# A nanobody on the strands and loops of an Enterococcus iron chaperone

The surface covered by the nanobody was a patch of strands and adjoining loops on an Enterococcus iron chaperone, possibly one domain of the full protein. It offered aromatic rings, polar side chains and positively charged lysines.

Target sequence: MDAYLHAQPLARQEILTKVRQLIRQGAPEAIEKISYGMPTFWQGENVVHFANFKHHLGFYPTPEAISHFANQLTDYKTSKGAVQFPYSQAIPYELIGDITRWKVAQMEKK

Starting nanobody: EVQLVESGGGLVQAGGSLRLSCVASGITISDNLVAWYRQPPGNERDWVATIVGDDTMYADSVKGRFTVSRDNAKNTLYLQMNSLEPEDTATYYCWDMLNGIWGQGTLVTVSS

Predicted complex (target, then binder):
């Protein structure tokens, strides 16, 4: 995780560090790792992934989260398991945290 | 059933190009995270590239030389490989994250 963040442009490292911290707060038992070339939080299965791109933050909380939060994601480009948060807009840190907490709650309903 | 079938491998000289294909059935490529991996002879599988939605990522060793793309009408993922080097010699696999499914692989041999 640290090596990934330090390899990113300095202008993005502050944003990405805050995203990492908010996801960690929402999934305090998750393990940080790199999967598929991107930061991953894993807790018995994948919780969320994120990745830096030139013009947006990619967030991959899996399909059920995208469906559940669809009304709060209408201003963003989405696909079945992915959403793009453009850097031209403020990054929605609280929403990222909310989605992460929701994912953990679903996983704990075993 | 989810199935991934790679093709397009072969023998190519250093500096050459190849395009690999990964044809999917049982999933829709545009809806899933799919990755290319490669396994050099006698070594472990290494991550090469990922596509999810419109987002792409590349390993540092291939960045600027390899490009992933897709054709949604054919449900096919491509890996365009340019400026090939002998170190790129490997069996190339596509992998689907949701189902944990590998294809059969396609061998790429780069001669010097």

Numbering runs sequentially along each chain rather than by an antibody scheme. All structures and binding effects here were computed and would need confirming by experiment.

At the start, the binder's framework residue Trp47 lay against target Tyr36 and Gly37, and its CDR3 residues Trp95 and Met97 also met that tyrosine. CDR2 reached across the strands, while CDR1 met target Lys80. Each round made swaps in the binder and was compared with the working design, the best so far.

## Round 1: Swaps at Asp31, Thr50 and Met57

With tyrosine in place of both Asp31 and Thr50, and valine in place of Met57, predicted binding went down sharply. Asp31 in CDR1 had rested on target Lys80. In CDR2, Thr50 had hydrogen-bonded to the backbone of target Tyr36, and Met57 had lain against target Met38 and Phe53. The variant had no reliable pose, so no single swap could be blamed, and the starting design stayed.

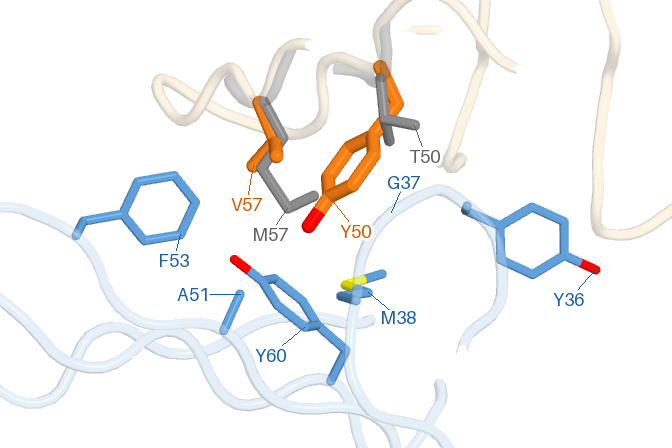
Tyr50 and Val57, overlaid on the earlier pose, near target Tyr36, Met38 and Phe53, with old side chains gray, new ones orange and target residues blue. Here and below, any dashes link polar atoms that lie close in one sampled model; the description keeps to bonds found in a majority of the models.

## Round 2: Swaps at Asp31, Asp54 and Asp55

The modelled interface with glycine in place of Asp31 and serine in place of both Asp54 and Asp55 was plausibly far less stable. In CDR2, Asp54 had formed a salt bridge with target Lys77, while Asp55 had touched target Phe53 and hydrogen-bonded to target His56, Tyr60 and Gln84. Removing these carboxylates together left no convincing pose, and the swaps were dropped.

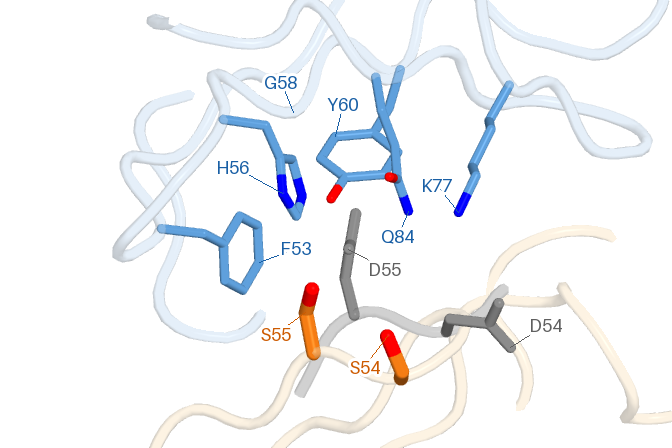
Ser54 and Ser55 near target His56, Tyr60, Lys77 and Gln84.

## Round 3: Tyrosine in place of Asp54

Given tyrosine in place of Asp54, the binder was predicted to bind better. The salt bridge with target Lys77 gave way to packing against the same lysine, and binder Asp55 gained packing on target Tyr60. Lysine carries a hydrocarbon stem beneath its charge, which may have suited an aromatic ring. This became the working design.

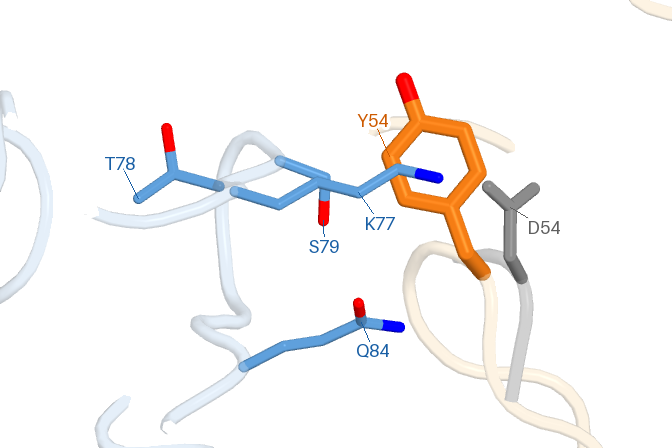
Tyr54 near target Lys77, Thr78, Ser79 and Gln84.

## Round 4: Histidine in place of Asp55

All told, the variant with histidine in place of Asp55 was expected to bind much more weakly. No dependable pose emerged. A bulkier, largely neutral ring probably could not reproduce the carboxylate's hydrogen bonds to target His56, Tyr60 and Gln84, and aspartate was retained.

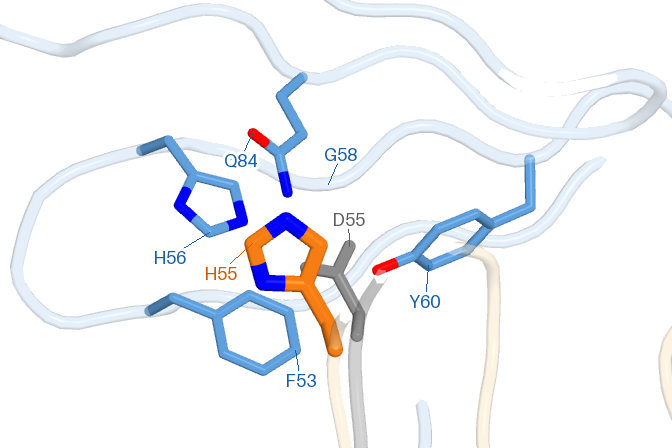
His55, overlaid on the earlier pose, near target His56, Tyr60 and Gln84.

## Round 5: Glutamate in place of Met97

There was reason to expect that glutamate in place of Met97 made binding much stronger. This CDR3 position kept its packing on target Tyr36 and added hydrogen bonds to target Asn46 and His49. Glutamate apparently supplied both a stem to lie against the ring and a polar tip for the groups beyond. It joined Tyr54 in the working design.

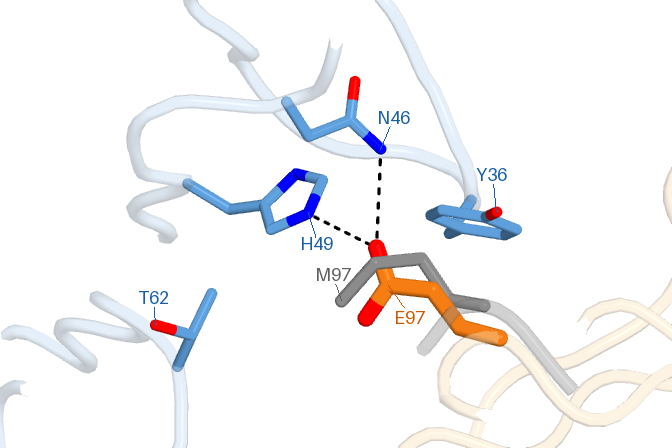
Glu97 near target Tyr36, Asn46 and His49.

## Round 6: Swaps at Asp31, Gly53 and Asp55

Glutamate in place of Asp31, arginine in place of Gly53 and glutamine in place of Asp55 together greatly impaired predicted binding. Asp31 had only grazed target Lys80, and Gly53 in CDR2 had brushed target Ser79 and Ala82. Either arginine's bulk or the lost charge at 55 could have mattered, but the pose was too uncertain to say. None was kept.

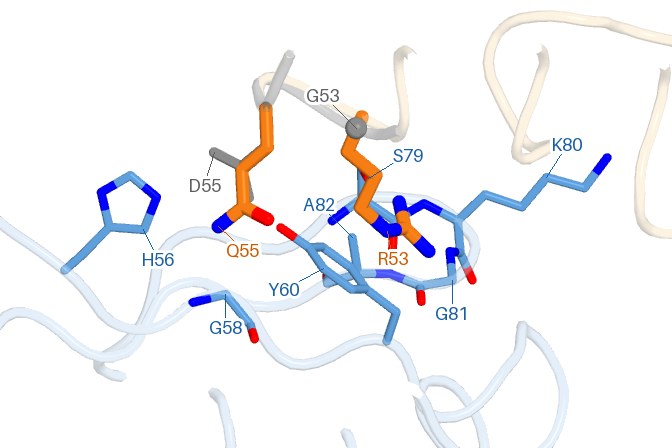
Arg53 and Gln55, overlaid on the earlier pose, near target His56, Tyr60, Ser79 and Ala82.

## Round 7: Glutamate in place of Asp55

When glutamate was put in place of Asp55, predicted binding went down. It still touched target Phe53 and hydrogen-bonded to target His56 and Gln84, but lost both the packing and the hydrogen bond with target Tyr60. Since the charge was unchanged, the extra methylene probably misplaced the carboxylate. Aspartate stayed.

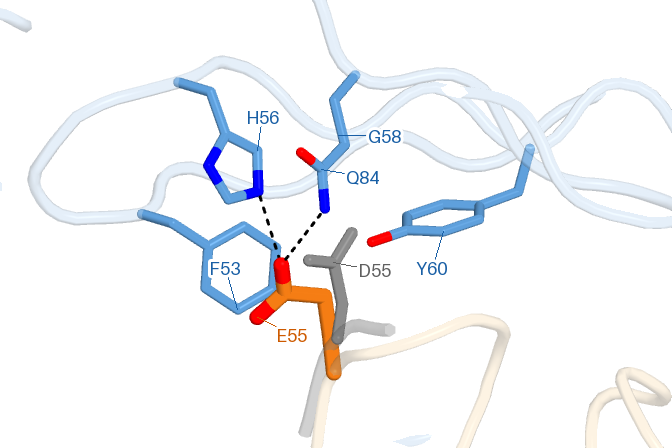
Glu55 near target Phe53, His56, Tyr60 and Gln84.

## Round 8: Swaps at Thr50, Val52 and Glu97

The computed interface with isoleucine in place of Thr50, glutamate in place of Val52 and asparagine in place of Glu97 was plausibly much less stable. The set removed a hydroxyl beside the backbone of target Tyr36, put a charge where CDR2 had packed on target Tyr60, and shortened the side chain reaching target Asn46 and His49. No trustworthy pose remained to separate these effects, and the set was discarded.

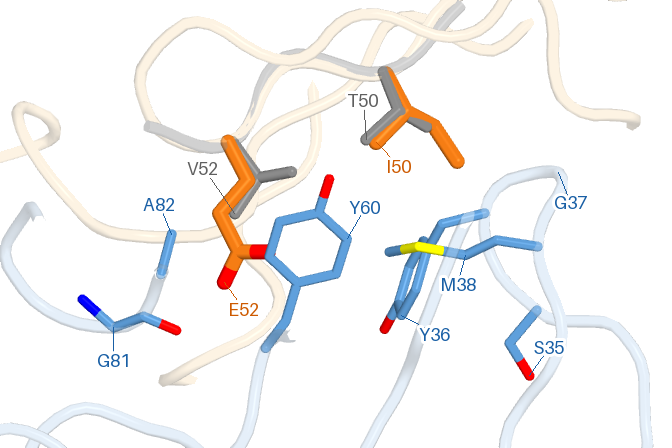
Ile50 and Glu52, overlaid on the earlier pose, near target Tyr36, Met38 and Tyr60.

## Round 9: Isoleucine in place of Glu97

Given isoleucine in place of Glu97, the binder was predicted to bind far worse. Like the original methionine, isoleucine packed on target Tyr36 but made no hydrogen bonds to target Asn46 or His49. This supported the inference that the polar tip was glutamate's advantage, and Glu97 stayed.

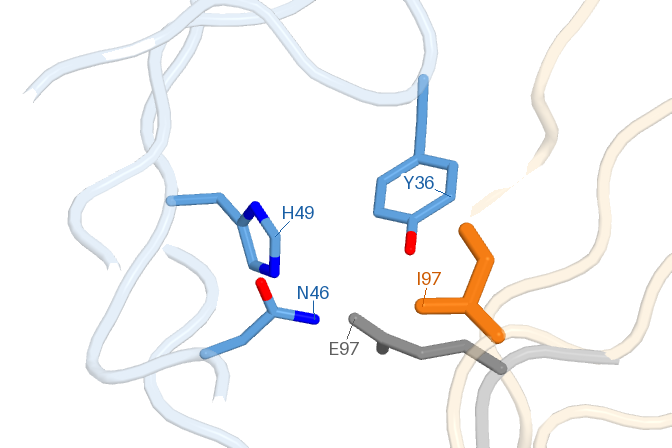
Ile97 near target Tyr36, Asn46 and His49.

## Round 10: Alanine in place of Val52

On balance, the variant with alanine in place of Val52 was expected to bind more weakly. Alanine still met target Tyr60, and binder Tyr54 gained contact with target Ser79. A lone methyl group probably covered the target's ring less fully than valine, which was retained.

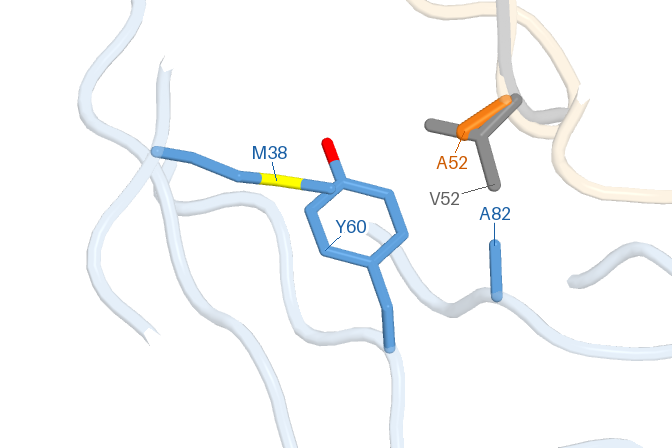
Ala52 near target Met38, Tyr60 and Ala82.

## Round 11: Threonine in place of Leu33

There was reason to expect that threonine in place of Leu33 made binding much weaker. Both residues packed on target Tyr36 from CDR1, but binder Trp95 lost a hydrogen bond it had been making to that tyrosine. The smaller, more polar side chain may have supported the ring less well, so leucine stayed.

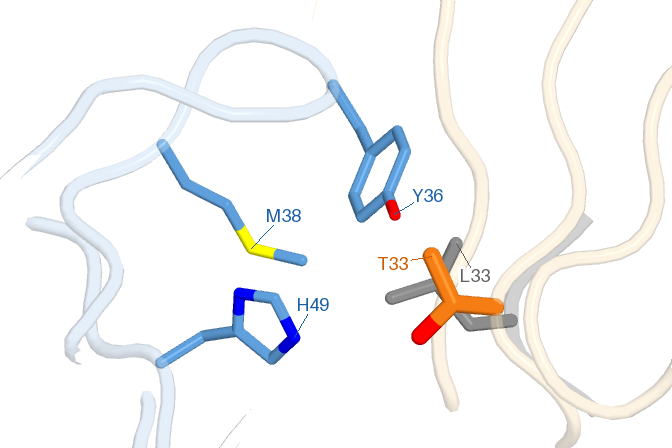
Thr33 near target Tyr36, Met38 and His49.

## Round 12: Tryptophan in place of Leu98

Tryptophan in place of Leu98 impaired predicted binding. Leucine in CDR3 had scarcely reached target Lys80, whereas tryptophan lay against target Thr62, Pro63 and Gly81. Binder Glu97 also exchanged its hydrogen bond to target His49 for one to target Tyr36. These contacts did not readily explain the decline, and the swap was left out.

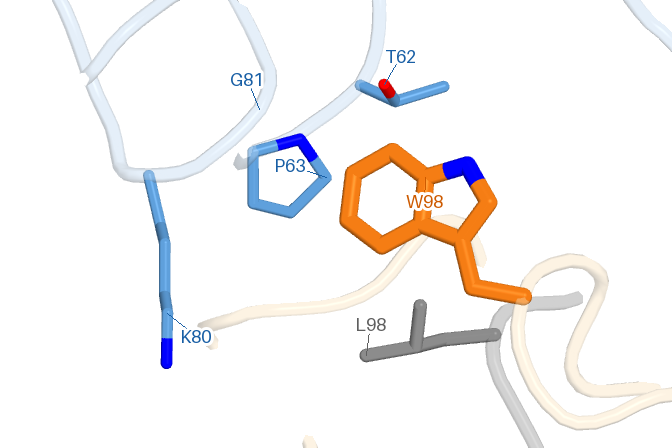
Trp98 near target Thr62, Pro63, Lys80 and Gly81.

## Round 13: Tyrosine in place of Thr28

With tyrosine in place of Thr28, predicted binding stayed roughly flat. Old and new side chains alike only skimmed target Lys80, though binder Asp31 picked up contact with target Ser79. This CDR1 position seemed too peripheral for a ring to help, and the working design was unchanged.

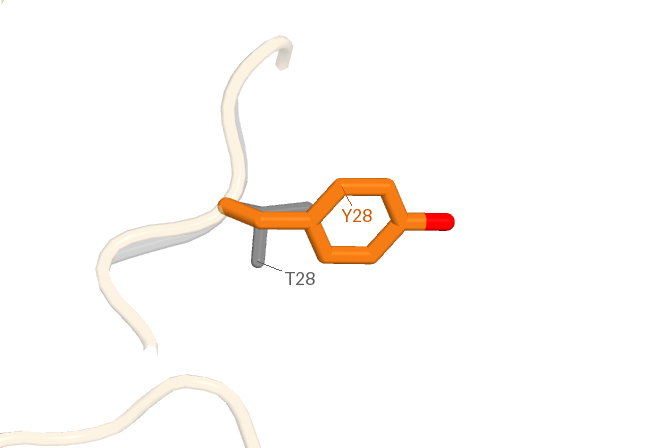
Tyr28, with no target residue close enough to be drawn.

## Round 14: Valine in place of Gly53

The modelled interface with valine in place of Gly53 was plausibly far less stable. Valine made the same faint contact with target Ser79 and Ala82, while binder Asp55 lost its packing on target Tyr60. Glycine permits backbone angles that branched residues resist, so valine may have distorted CDR2. Glycine was kept.

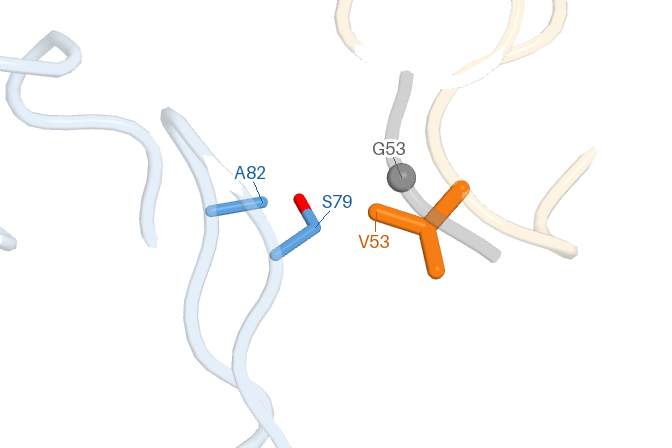
Val53 near target Ser79 and Ala82.

## Round 15: Glycine in place of Asp55

Given glycine in place of Asp55, the binder was expected to bind much worse. No side chain remained to engage target Phe53, His56, Tyr60 or Gln84, which probably explained why no credible pose was found. The swap was rejected.

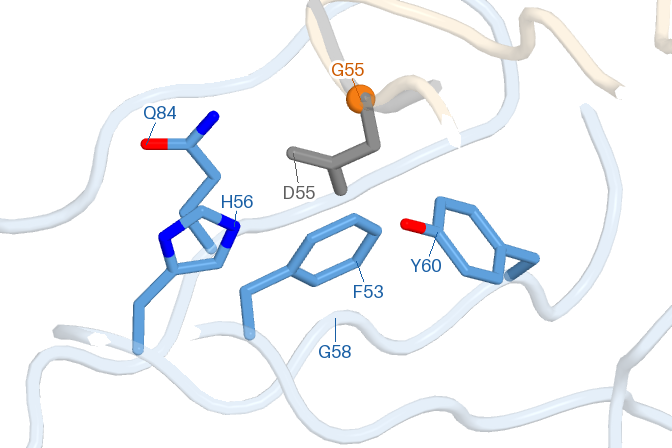
Gly55 near target Phe53, His56, Tyr60 and Gln84.

## Round 16: Leucine in place of Ala35

All told, the variant with leucine in place of Ala35 was predicted to bind far more weakly. This CDR1 position went from grazing target Tyr36 to packing against it, and binder Asp31 gained a salt bridge with target Lys80. However, binder Thr50 lost its packing and Trp95 its hydrogen bond with that tyrosine, and Glu97 lost its bond to target His49. Leucine probably crowded the site, and alanine stayed.

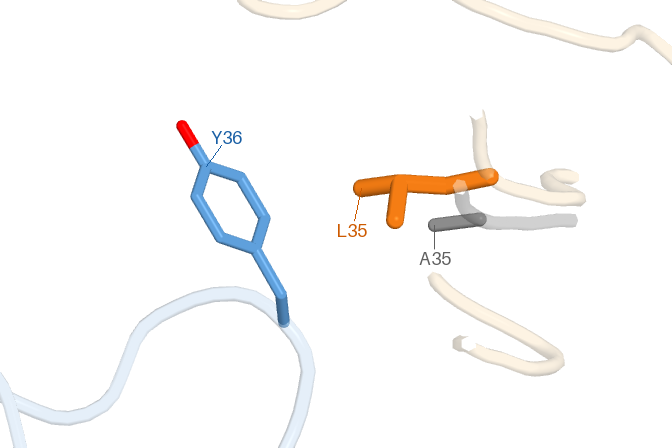
Leu35 beside target Tyr36.

## Round 17: Histidine in place of Thr50

There was reason to expect that histidine in place of Thr50 made binding much weaker. Histidine kept both the packing and the backbone hydrogen bond with target Tyr36 and also reached target Met38, while binder Glu97 gained a hydrogen bond to the same tyrosine. The contacts left the loss unexplained. Threonine was retained.

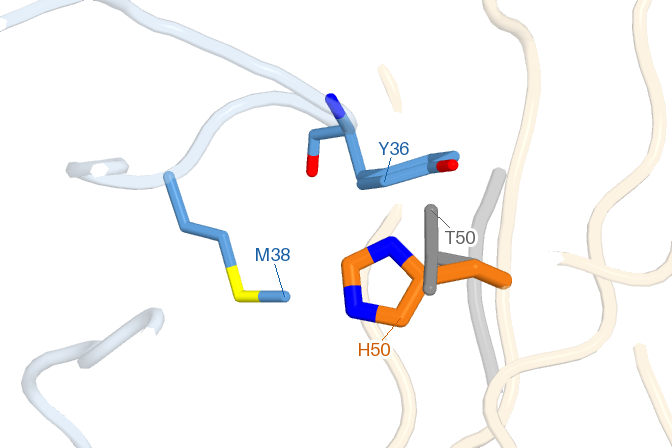
His50 near target Tyr36 and Met38.

## Round 18: Valine in place of Asp55

Valine in place of Asp55 severely impaired predicted binding and left the pose unresolved. Although close to aspartate in size, its side chain could not hydrogen-bond to target His56, Tyr60 or Gln84. With glutamate the mildest loss at this position, the site appeared to need both a carboxylate and a short reach. Aspartate stayed.

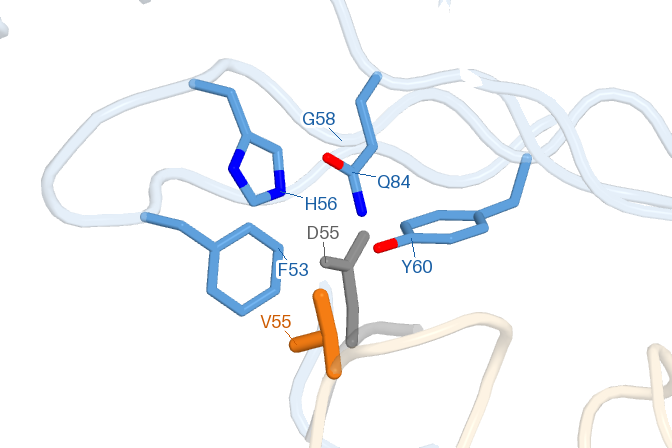
Val55, overlaid on target Phe53, His56, Tyr60 and Gln84.

## Round 19: Swaps at Asn32, Val34 and Leu98

With aspartate in place of Asn32, leucine in place of Val34 and tyrosine in place of Leu98, predicted binding went up. In CDR1, position 32 turned its hydrogen bond with target Lys80 into a salt bridge, while neither residue at 34 made lasting target contact. Tyr98 lay against target Pro63, Lys80 and Gly81.

Binder Ala35 now packed on target Tyr36, and Glu97 again traded target His49 for Tyr36 as a hydrogen-bond partner. Charge pairing and aromatic packing around the lysine could both have helped, but no swap was isolated. All three were carried forward.

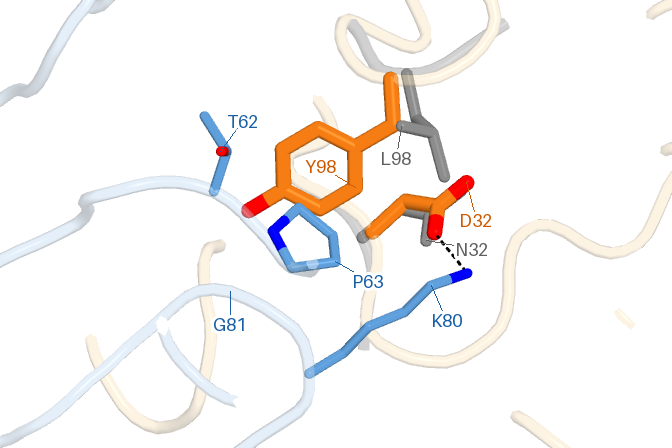
Asp32 and Tyr98 near target Thr62, Pro63, Lys80 and Gly81.

## The resulting design

The best design overall combined Asp32, Leu34, Tyr54, Glu97 and Tyr98. It had a confidently modelled interface and was predicted to bind far better than the starting nanobody.

Final nanobody: EVQLVESGGGLVQAGGSLRLSCVASGITISDDLLAWYRQPPGNERDWVATIVGYDTMYADSVKGRFTVSRDNAKNTLYLQMNSLEPEDTATYYCWDEYNGIWGQGTLVTVSS

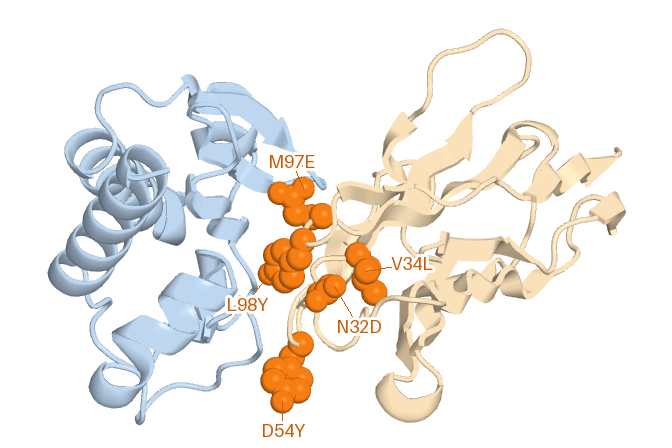
The whole final complex, with the target pale blue, the binder pale orange and side chains that differ from the start as orange spheres.

## What the target asks of a binder

The predictions favored a close-fitting cradle for target Tyr36, formed by binder Leu33, Ala35, Trp47, Thr50, Trp95 and Glu97. Leucine suited 33, small side chains suited 35 and 50, and 97 did best with a carboxylate able to reach target Asn46 and neighbouring polar groups.

On the strands, they favored aspartate at binder position 55, facing target His56, Tyr60 and Gln84, with valine at 52 and glycine at 53. Binder Met57 covered target Met38 and Phe53 but was never varied alone. Target Lys77 was better served by tyrosine at 54 than by a salt bridge. Around target Lys80, binder Asp32 and Tyr98 were favored only as part of a set that included Leu34.

The changes to avoid, by these predictions, were replacing Asp55, adding bulk at 35, 50 or 53, trimming 33 or 52, and putting a nonpolar residue at 97 or tryptophan at 98. Extra contact alone was a poor guide, since several larger side chains touched more of the target yet lowered predicted binding.